The target is holo-[acyl-carrier-protein] synthase from Archaea.

Target sequence: MSEWNIGVDIVEIARFQQLDYSSNKEFYKRVFTPNEIKYCLSFSSPAPHFAANFAGKEAVYKAVNMFCDVKLHKIEILRDTNGSPYVNMHLSHEETTTPLQVKVSLSHSLSYAIAFAVAHKPTKSASNPTKAEAVSSHGL

Starting minibinder sequence: MSEEELSDEEKLRELERLMREAERRVKKVMEGGASEENIEKVIELLMEFKEKVQKVLGMPVNLNIEV

This is the structural model for those sequences.
Amino acid sequence: MSEWNIGVDIVEIARFQQLDYSSNKEFYKRVFTPNEIKYCLSFSSPAPHFAANFAGKEAVYKAVNMFCDVKLHKIEILRDTNGSPYVNMHLSHEETTTPLQVKVSLSHSLSYAIAFAVAHKPTKSASNPTKAEAVSSHGL
Amino acid sequence: MSEEELSDEEKLRELERLMREAERRVKKVMEGGASEENIEKVIELLMEFKEKVQKVLGMPVNLNIEV
Repeated sequence: MSEWNIGVDIVEIARFQQLDYSSNKEFYKRVFTPNEIKYCLSFSSPAPHFAANFAGKEAVYKAVNMFCDVKLHKIEILRDTNGSPYVNMHLSHEETTTPLQVKVSLSHSLSYAIAFAVAHKPTKSASNPTKAEAVSSHGL
Repeated sequence: MSEEELSDEEKLRELERLMREAERRVKKVMEGGASEENIEKVIELLMEFKEKVQKVLGMPVNLNIEV
């Protein structure tokens, strides 16, 4: 049977204004992937973007933790060519026996970043269709 | 009444729409600051969102909220 879960997070942008990247690289590298850091630093004001990605990672964490144990840095949130956010989950082999579909929505205001996430574990046990082999069909 | 249920793909698309709607509404409230009154409004909006999600999925869901 299919399983679903949801996560939400709200983060103050000021946390990332006070923790500037150049003075706090170890914190950022522990939480964000290299590609996420590159993305956020591409903006003239990176703090809102770090806050939004952090809120996104926390929301995804909450949505997926009923299915797997994952650390924040293993949850990678990037943007596609249309600017829409997407999630890469860097799970171990044992954790990927059933794929998770994860979607995220995130944005920021002047003071806050917000994020919503949905996780879906599809049912892989399509009943073994009766393997009654159809008699071979010949032609039309 | 129809008993036809949305496919998992259709459910996911509708949940994405609901997430964007909730995001917009919560953002608008938070633009007024993090007062206790605005936090209460955010909680109400999240409970409305939870109810809409449950209707789409046809099942109860737990909503983990941290502010």

All structures and binding effects described here are computer predictions, not measurements.

## Candidate 1: position 30

Changing the binder's M to L at position 30 gives a predicted gain. Both side chains lie against target Y112 from the first helix. Leucine is branched and less flexible than methionine, so it may settle against the aromatic ring at a smaller cost in freedom. Elsewhere, binder E23 picks up target L106, binder V61 reaches target I6, and binder E66 is no longer close to the like charge of target E58. This candidate becomes the current lead.

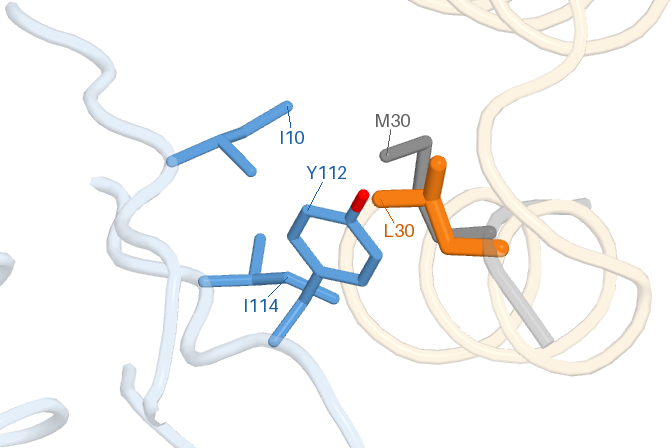
M to L at position 30 near target I10, Y112 and I114, with the old side chain in gray, the new one in orange and target residues in blue. Dashes in these pictures mark polar contacts in a single prediction; the description keeps to bonds found in a majority of the models.

## Candidate 2: positions 6, 15 and 49

Three edits, L to W at position 6, L to I at position 15 and F to L at position 49, together bring a predicted loss. In the current lead, L6 sits in a loop without a lasting target contact, L15 rests on target W4, and F49 in the second helix meets target I6 and F116. Shrinking F49 could leave a hydrophobic gap, but the candidate has no reliable pose and no edit can be singled out. All three are dropped.

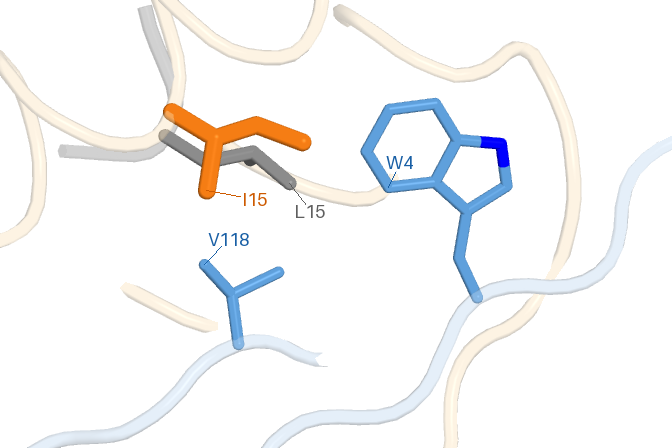
L to I at position 15, shown with target W4 and V118.

## Candidate 3: position 65

With I to V at position 65, predicted binding is essentially unchanged. This residue belongs to the binder's short strand. The isoleucine has no consistent partner on the target, whereas valine touches target V8, and binder E31 also reaches target S109. Both side chains are hydrophobic and β-branched, which suits a strand and may explain why they are interchangeable here. The current lead keeps I65.

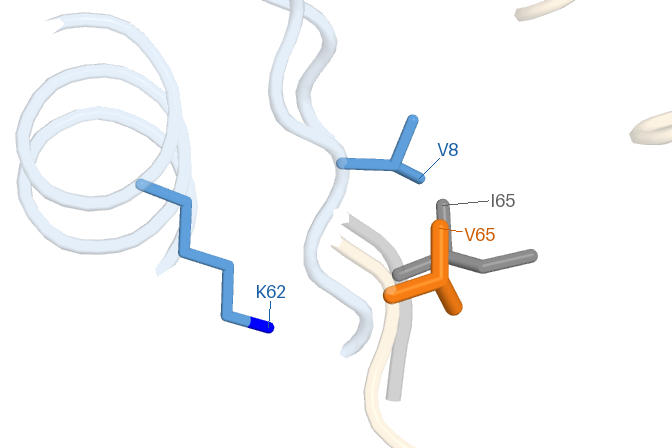
I to V at position 65, beside target V8 and K62.

## Candidate 4: position 23

The edit E to K at position 23 leads to a predicted loss. From the first helix, E23 hydrogen-bonds to target S105 and S107 while lying against L106 and F116. Lysine keeps the packing and the S105 bond but gives up the bond to S107, and binder M19 loses touch with target K103. A carboxylate can accept hydrogen bonds through either oxygen, so it probably bridges the serines better than an amino group does. E23 stays.

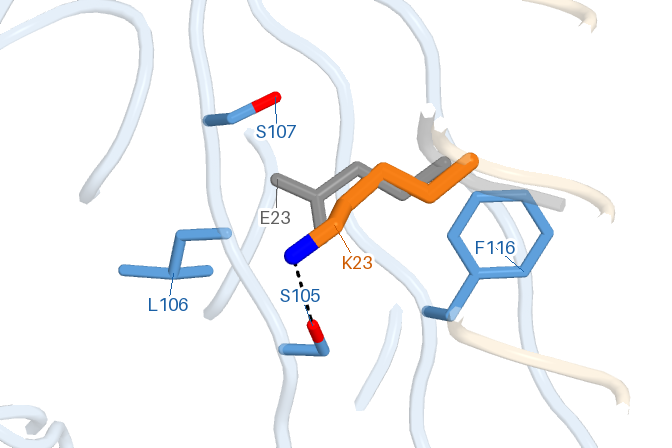
E to K at position 23, with target S105, L106, S107 and F116.

## Candidate 5: position 26

A large predicted loss follows from V to Y at position 26. The valine, in the first helix, makes a compact hydrophobic contact with target I114. With tyrosine, the binder can no longer be placed with confidence. The likely reason is that a bulky ring does not fit where the helix lies close to the target's sheet. The edit is discarded.

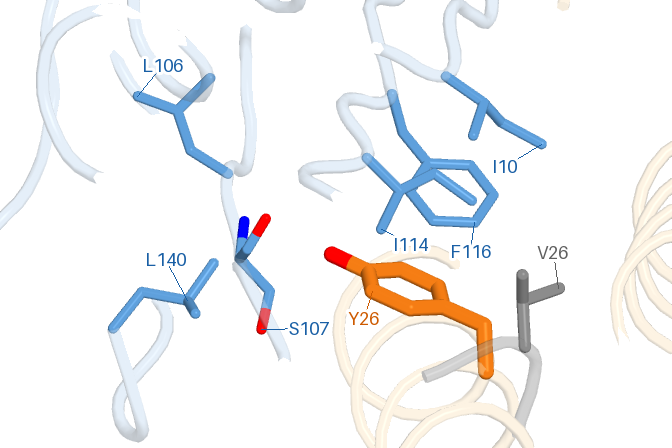
V to Y at position 26, among target residues including I10, L106, I114 and F116.

## Candidate 6: position 65

Changing I to E at position 65 produces a large predicted loss. I65 has no regular target contact in the current lead, yet the glutamate version yields no trustworthy pose, so lost contacts do not account for the result. Since valine is tolerated here, the position may need a nonpolar, strand-favoring side chain, and a charge near target V8 could be costly. The current lead stands.

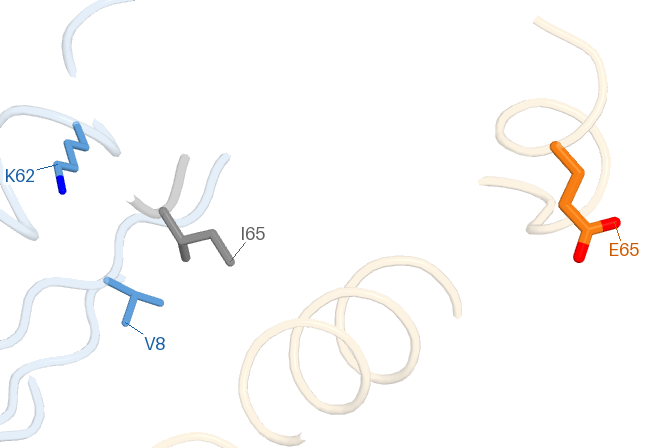
I to E at position 65, overlaid on the earlier design's pose with target V8 and K62.

## Candidate 7: positions 11, 57 and 65

This candidate combines K to F at position 11, L to I at position 57 and I to K at position 65, and the result is a large predicted loss. In the current lead, K11 and L57 approach target W4 from different helices. Their replacements have no dependable contacts to examine because the pose is uncertain. Another charge at position 65 is a plausible culprit, but reshaping the surroundings of W4 could matter as much. None of the edits is kept.

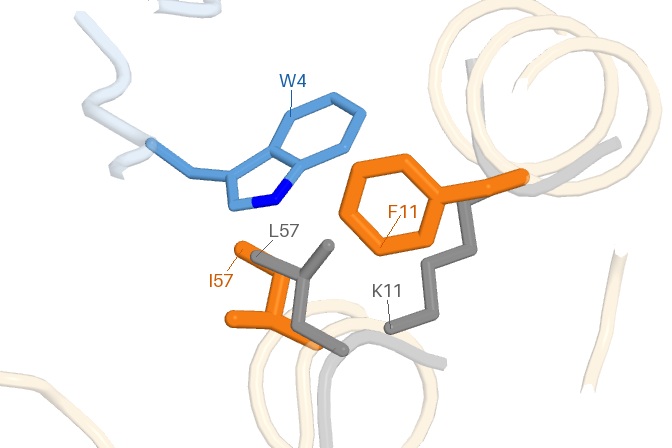
K to F at position 11 and L to I at position 57, overlaid on the earlier design's pose around target W4.

## Candidate 8: positions 19, 20 and 62

Making M to L at position 19, R to Q at position 20 and N to T at position 62 causes a large predicted loss. M19 spreads from the first helix across target K103, S105, F116, A117 and V118. By contrast, R20 only grazes target S105, and the loop residue N62 just brushes target N5 and I6. Leucine may lack methionine's reach over this broad patch, although with three edits and no reliable pose that remains a guess. The candidate is set aside.

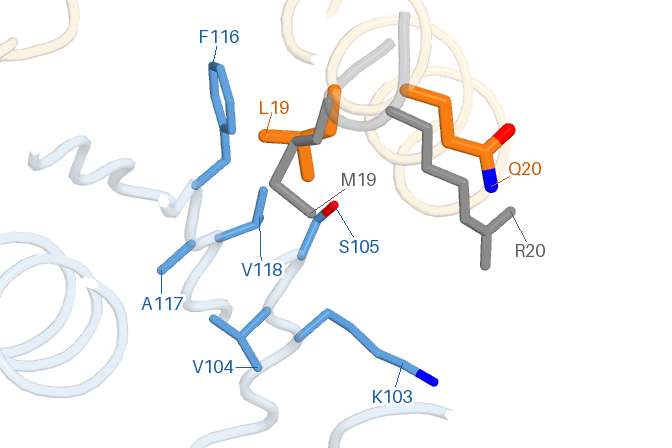
M to L at position 19 and R to Q at position 20, with target K103 to S105 and F116 to V118.

## Candidate 9: position 22

The edit A to S at position 22 yields a predicted gain. Alanine and serine both sit against target F116 from the first helix, and no new hydrogen bond to the target appears. The contacts therefore leave the gain unexplained, showing only that a small side chain with a hydroxyl fits beside this ring. S22 joins L30 in the current lead.

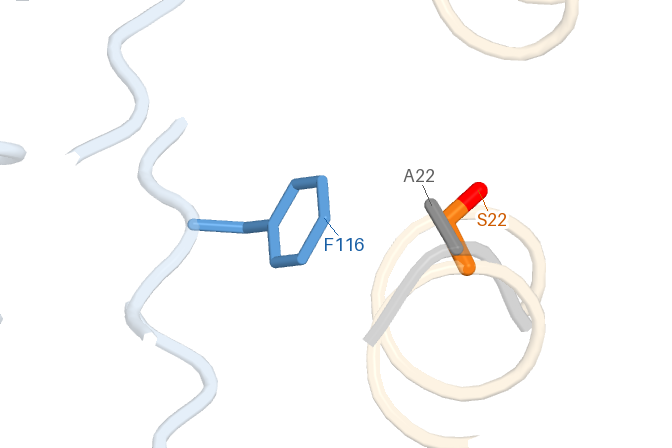
A to S at position 22, next to target F116.

## Candidate 10: position 30

Going from L to Y at position 30 results in a predicted loss. Tyrosine keeps the contact with target Y112 and extends to target I10, so touching more of the target is not enough. Taken with the earlier methionine, this suggests that the site prefers a compact aliphatic side chain to a longer or bulkier one. L30 is retained.

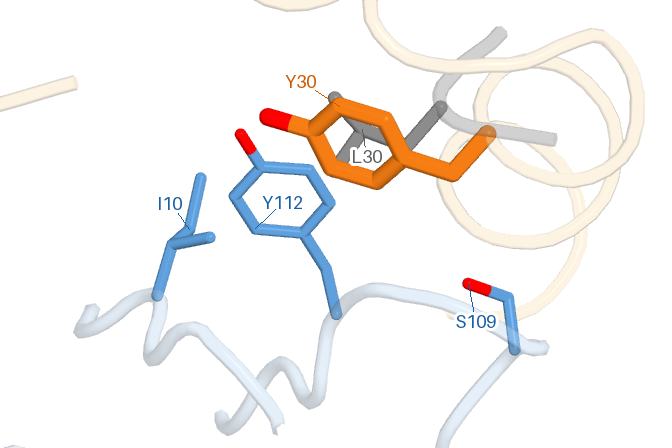
L to Y at position 30, with target I10, S109 and Y112.

## Candidate 11: position 23

Here E to K at position 23 is tried on the current lead, which now carries S22, and it gives a large predicted loss. Lysine again bonds to target S105 and lies along L106, S107 and F116, but lacks glutamate's hydrogen bond to S107. Seeing this in two backgrounds strengthens the inference that bridging both serines matters, though the contacts do not say why the penalty is now greater. Glutamate remains.

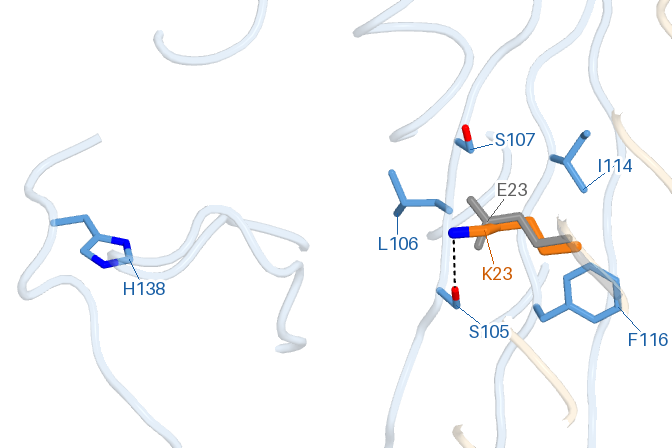
E to K at position 23, among target residues including S105, L106, S107 and F116.

## Candidate 12: positions 12, 30 and 57

Together, L to I at position 12, L to A at position 30 and L to I at position 57 give a large predicted loss. In the current lead, L12 contacts target W4 and K103, L57 also meets W4, and L30 covers target Y112. No convincing pose emerges for the candidate. Alanine offers less surface and isoleucine branches closer to the helix backbone, so packing could suffer at both ends of the interface, but the effects cannot be separated. All three leucines stay.

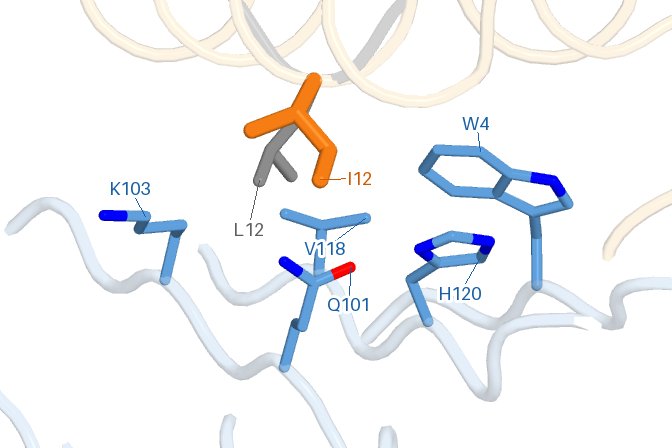
L to I at position 12, with target W4, Q101, K103, V118 and H120.

## Candidate 13: position 66

Replacing E with S at position 66 makes no appreciable difference to predicted binding. The glutamate, on the binder's strand, only skims target D9, I10 and K62. Serine hydrogen-bonds to D9 and K62 and pairs its backbone with that of I10, while binder N64 comes to rest on K62. A small neutral hydroxyl seems well suited to a spot between opposite charges, yet these bonds bring no clear benefit here. The edit is not adopted.

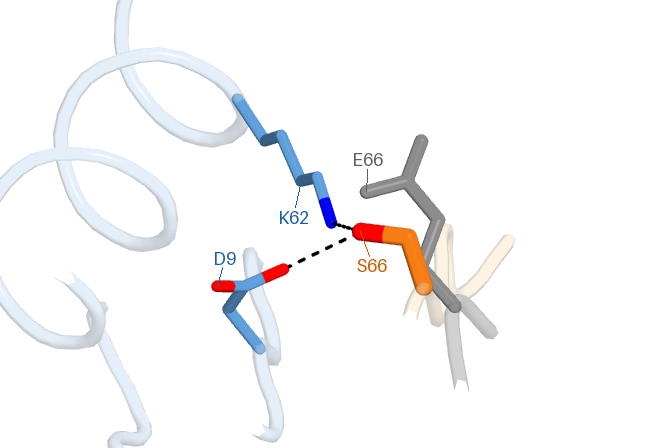
E to S at position 66, near target D9 and K62.

## Candidate 14: position 67

Changing V to I at position 67, the binder's last residue, brings a predicted gain. Valine scarcely reaches target I10, whereas isoleucine packs against it. The extra carbon probably closes a small hydrophobic gap and helps hold the end of the chain in place. The current lead now carries S22, L30 and I67.

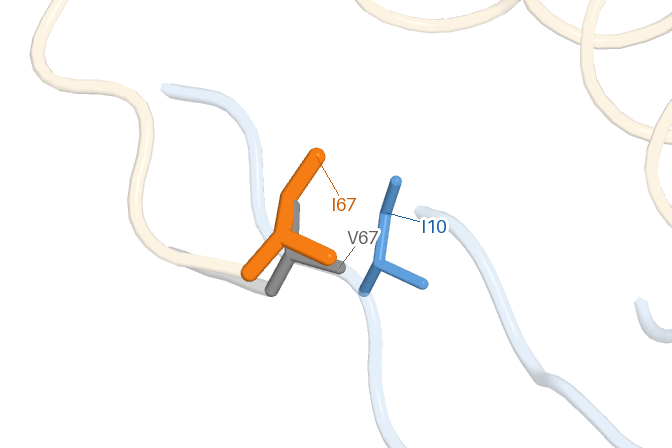
V to I at position 67, beside target I10.

## Candidate 15: position 9

The edit E to Q at position 9 leaves predicted binding about level. E9, early in the first helix, has no persistent target contact, and glutamine makes only a glancing one with target Q101. Binder L30 also picks up target I114. Position 9 appears too peripheral for removing its charge to matter, and the current lead is unchanged.

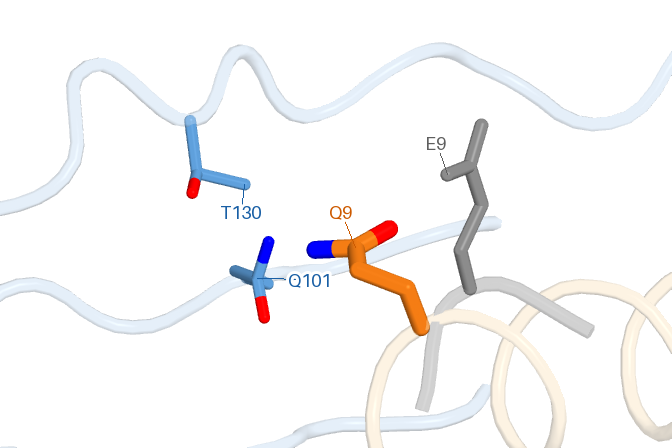
E to Q at position 9, with target Q101 and T130.

## Candidate 16: positions 16, 63 and 65

A large predicted loss comes from combining E to F at position 16, L to V at position 63 and I to V at position 65. F16 keeps the contact with target K103 and adds S105, but removes a negative charge beside that lysine. In the loop before the strand, L63 lies against target I6 and V8, whereas V63 only brushes V8, as does V65. Among other shifts, binder M19 loses target K103 and binder L12 trades target Q101 for V118. Because V65 alone was neutral earlier, suspicion falls on the other two edits without deciding between them. None is carried forward.

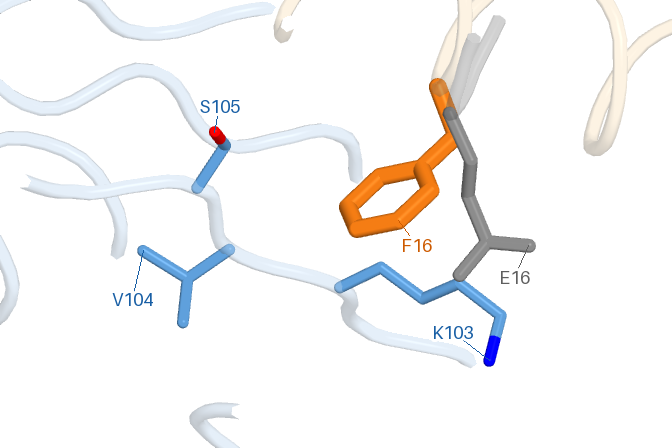
E to F at position 16, with target K103, V104 and S105.

## Candidate 17: positions 15, 39 and 66

The combination of L to I at position 15, I to M at position 39 and E to S at position 66 gives a predicted gain. I15 keeps target W4 and adds V118, while position 39 in the second helix has no stable target contact before or after. Where E66 only grazes target K62, S66 hydrogen-bonds to D9 and K62 and pairs its backbone with V8 and I10. Binder N64 gains bonds to target N5 and the I6 backbone, and binder M19 reaches target S105, although binder L63 lets go of V8.

The binder's strand thus appears to pair more fully with the target's. Still, S66 alone was neutral before I67 was present, and I15 was part of an earlier losing combination, so no single edit earns the credit. All three enter the current lead.

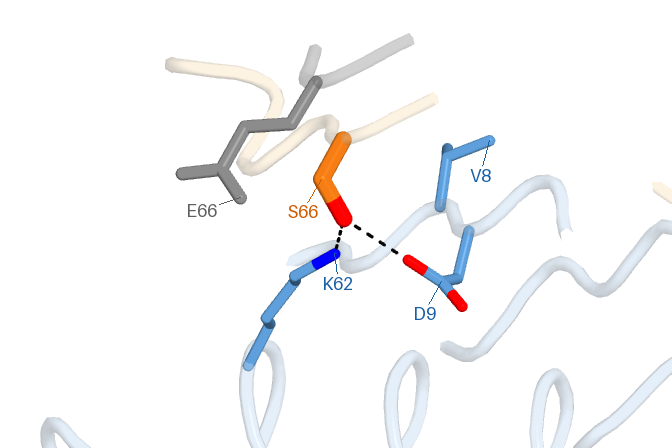
E to S at position 66, with target V8, D9 and K62.

## Candidate 18: position 12

With L to F at position 12, the outcome is a predicted loss. Leucine already touches target W4, Q101, K103 and V118. Phenylalanine keeps these and adds H120, but binder D8 loses its hydrogen bond to target S2. The larger ring may crowd the site and nudge the start of the helix out of position. L12 stays.

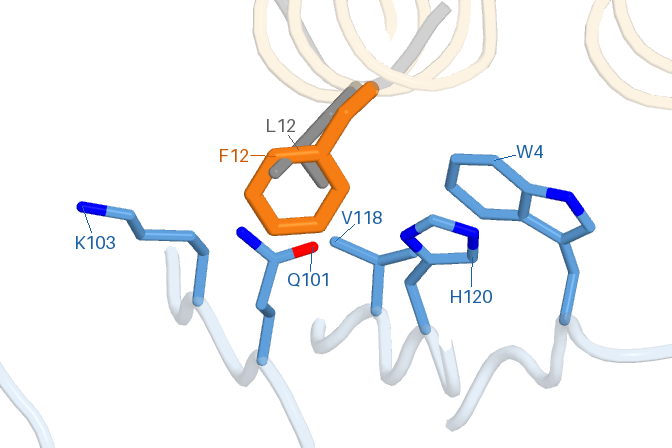
L to F at position 12, with target W4, Q101, K103, V118 and H120.

## What the predictions favor

The best design is candidate 17, which carries I15, S22, L30, M39, S66 and I67 and shows a large predicted gain over the start, with a confidently modelled interface.

Final sequence: MSEEELSDEEKLREIERLMRESERRVKKVLEGGASEENMEKVIELLMEFKEKVQKVLGMPVNLNISI

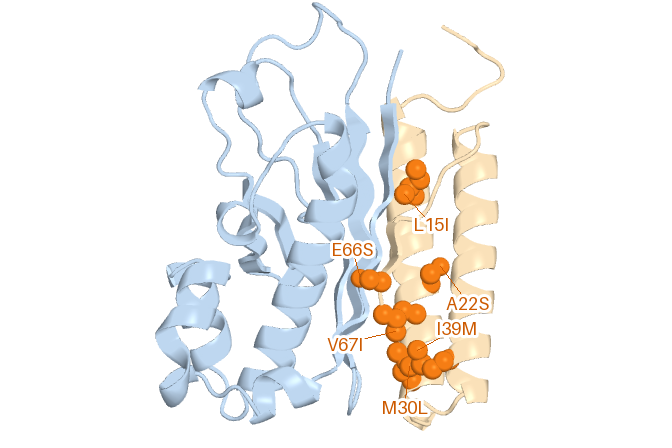
The final complex, with the target in pale blue, the binder in pale orange and the side chains that differ from the start as orange spheres.

The predictions favor a helix laid across the target's sheet with closely fitted side chains. Binder L12 and I15, joined by K11 and L57, surround target W4, while binder D8 bonds to target S2 and H120. Binder M19 spans the patch from target K103 to V118, with E16 beside K103. Target F116 takes a small residue at binder position 22 and hydrophobic support from L46 and F49. Several of these residues were changed only in groups, or never, so their individual importance is less certain. Single edits give firmer support to glutamate at position 23 for target S105 and S107, a compact valine at 26 for target I114, and leucine at 30 for target Y112.

The predictions also favor a short strand paired with the target's backbone from I6 to I10. Polar N64 and S66 supply hydrogen bonds, while nonpolar L63, I65 and I67 cover target I6, V8 and I10 respectively. The changes to avoid are aromatic rings at binder positions 12, 26 and 30, lysine at 23, and a charge at 65, most clearly glutamate.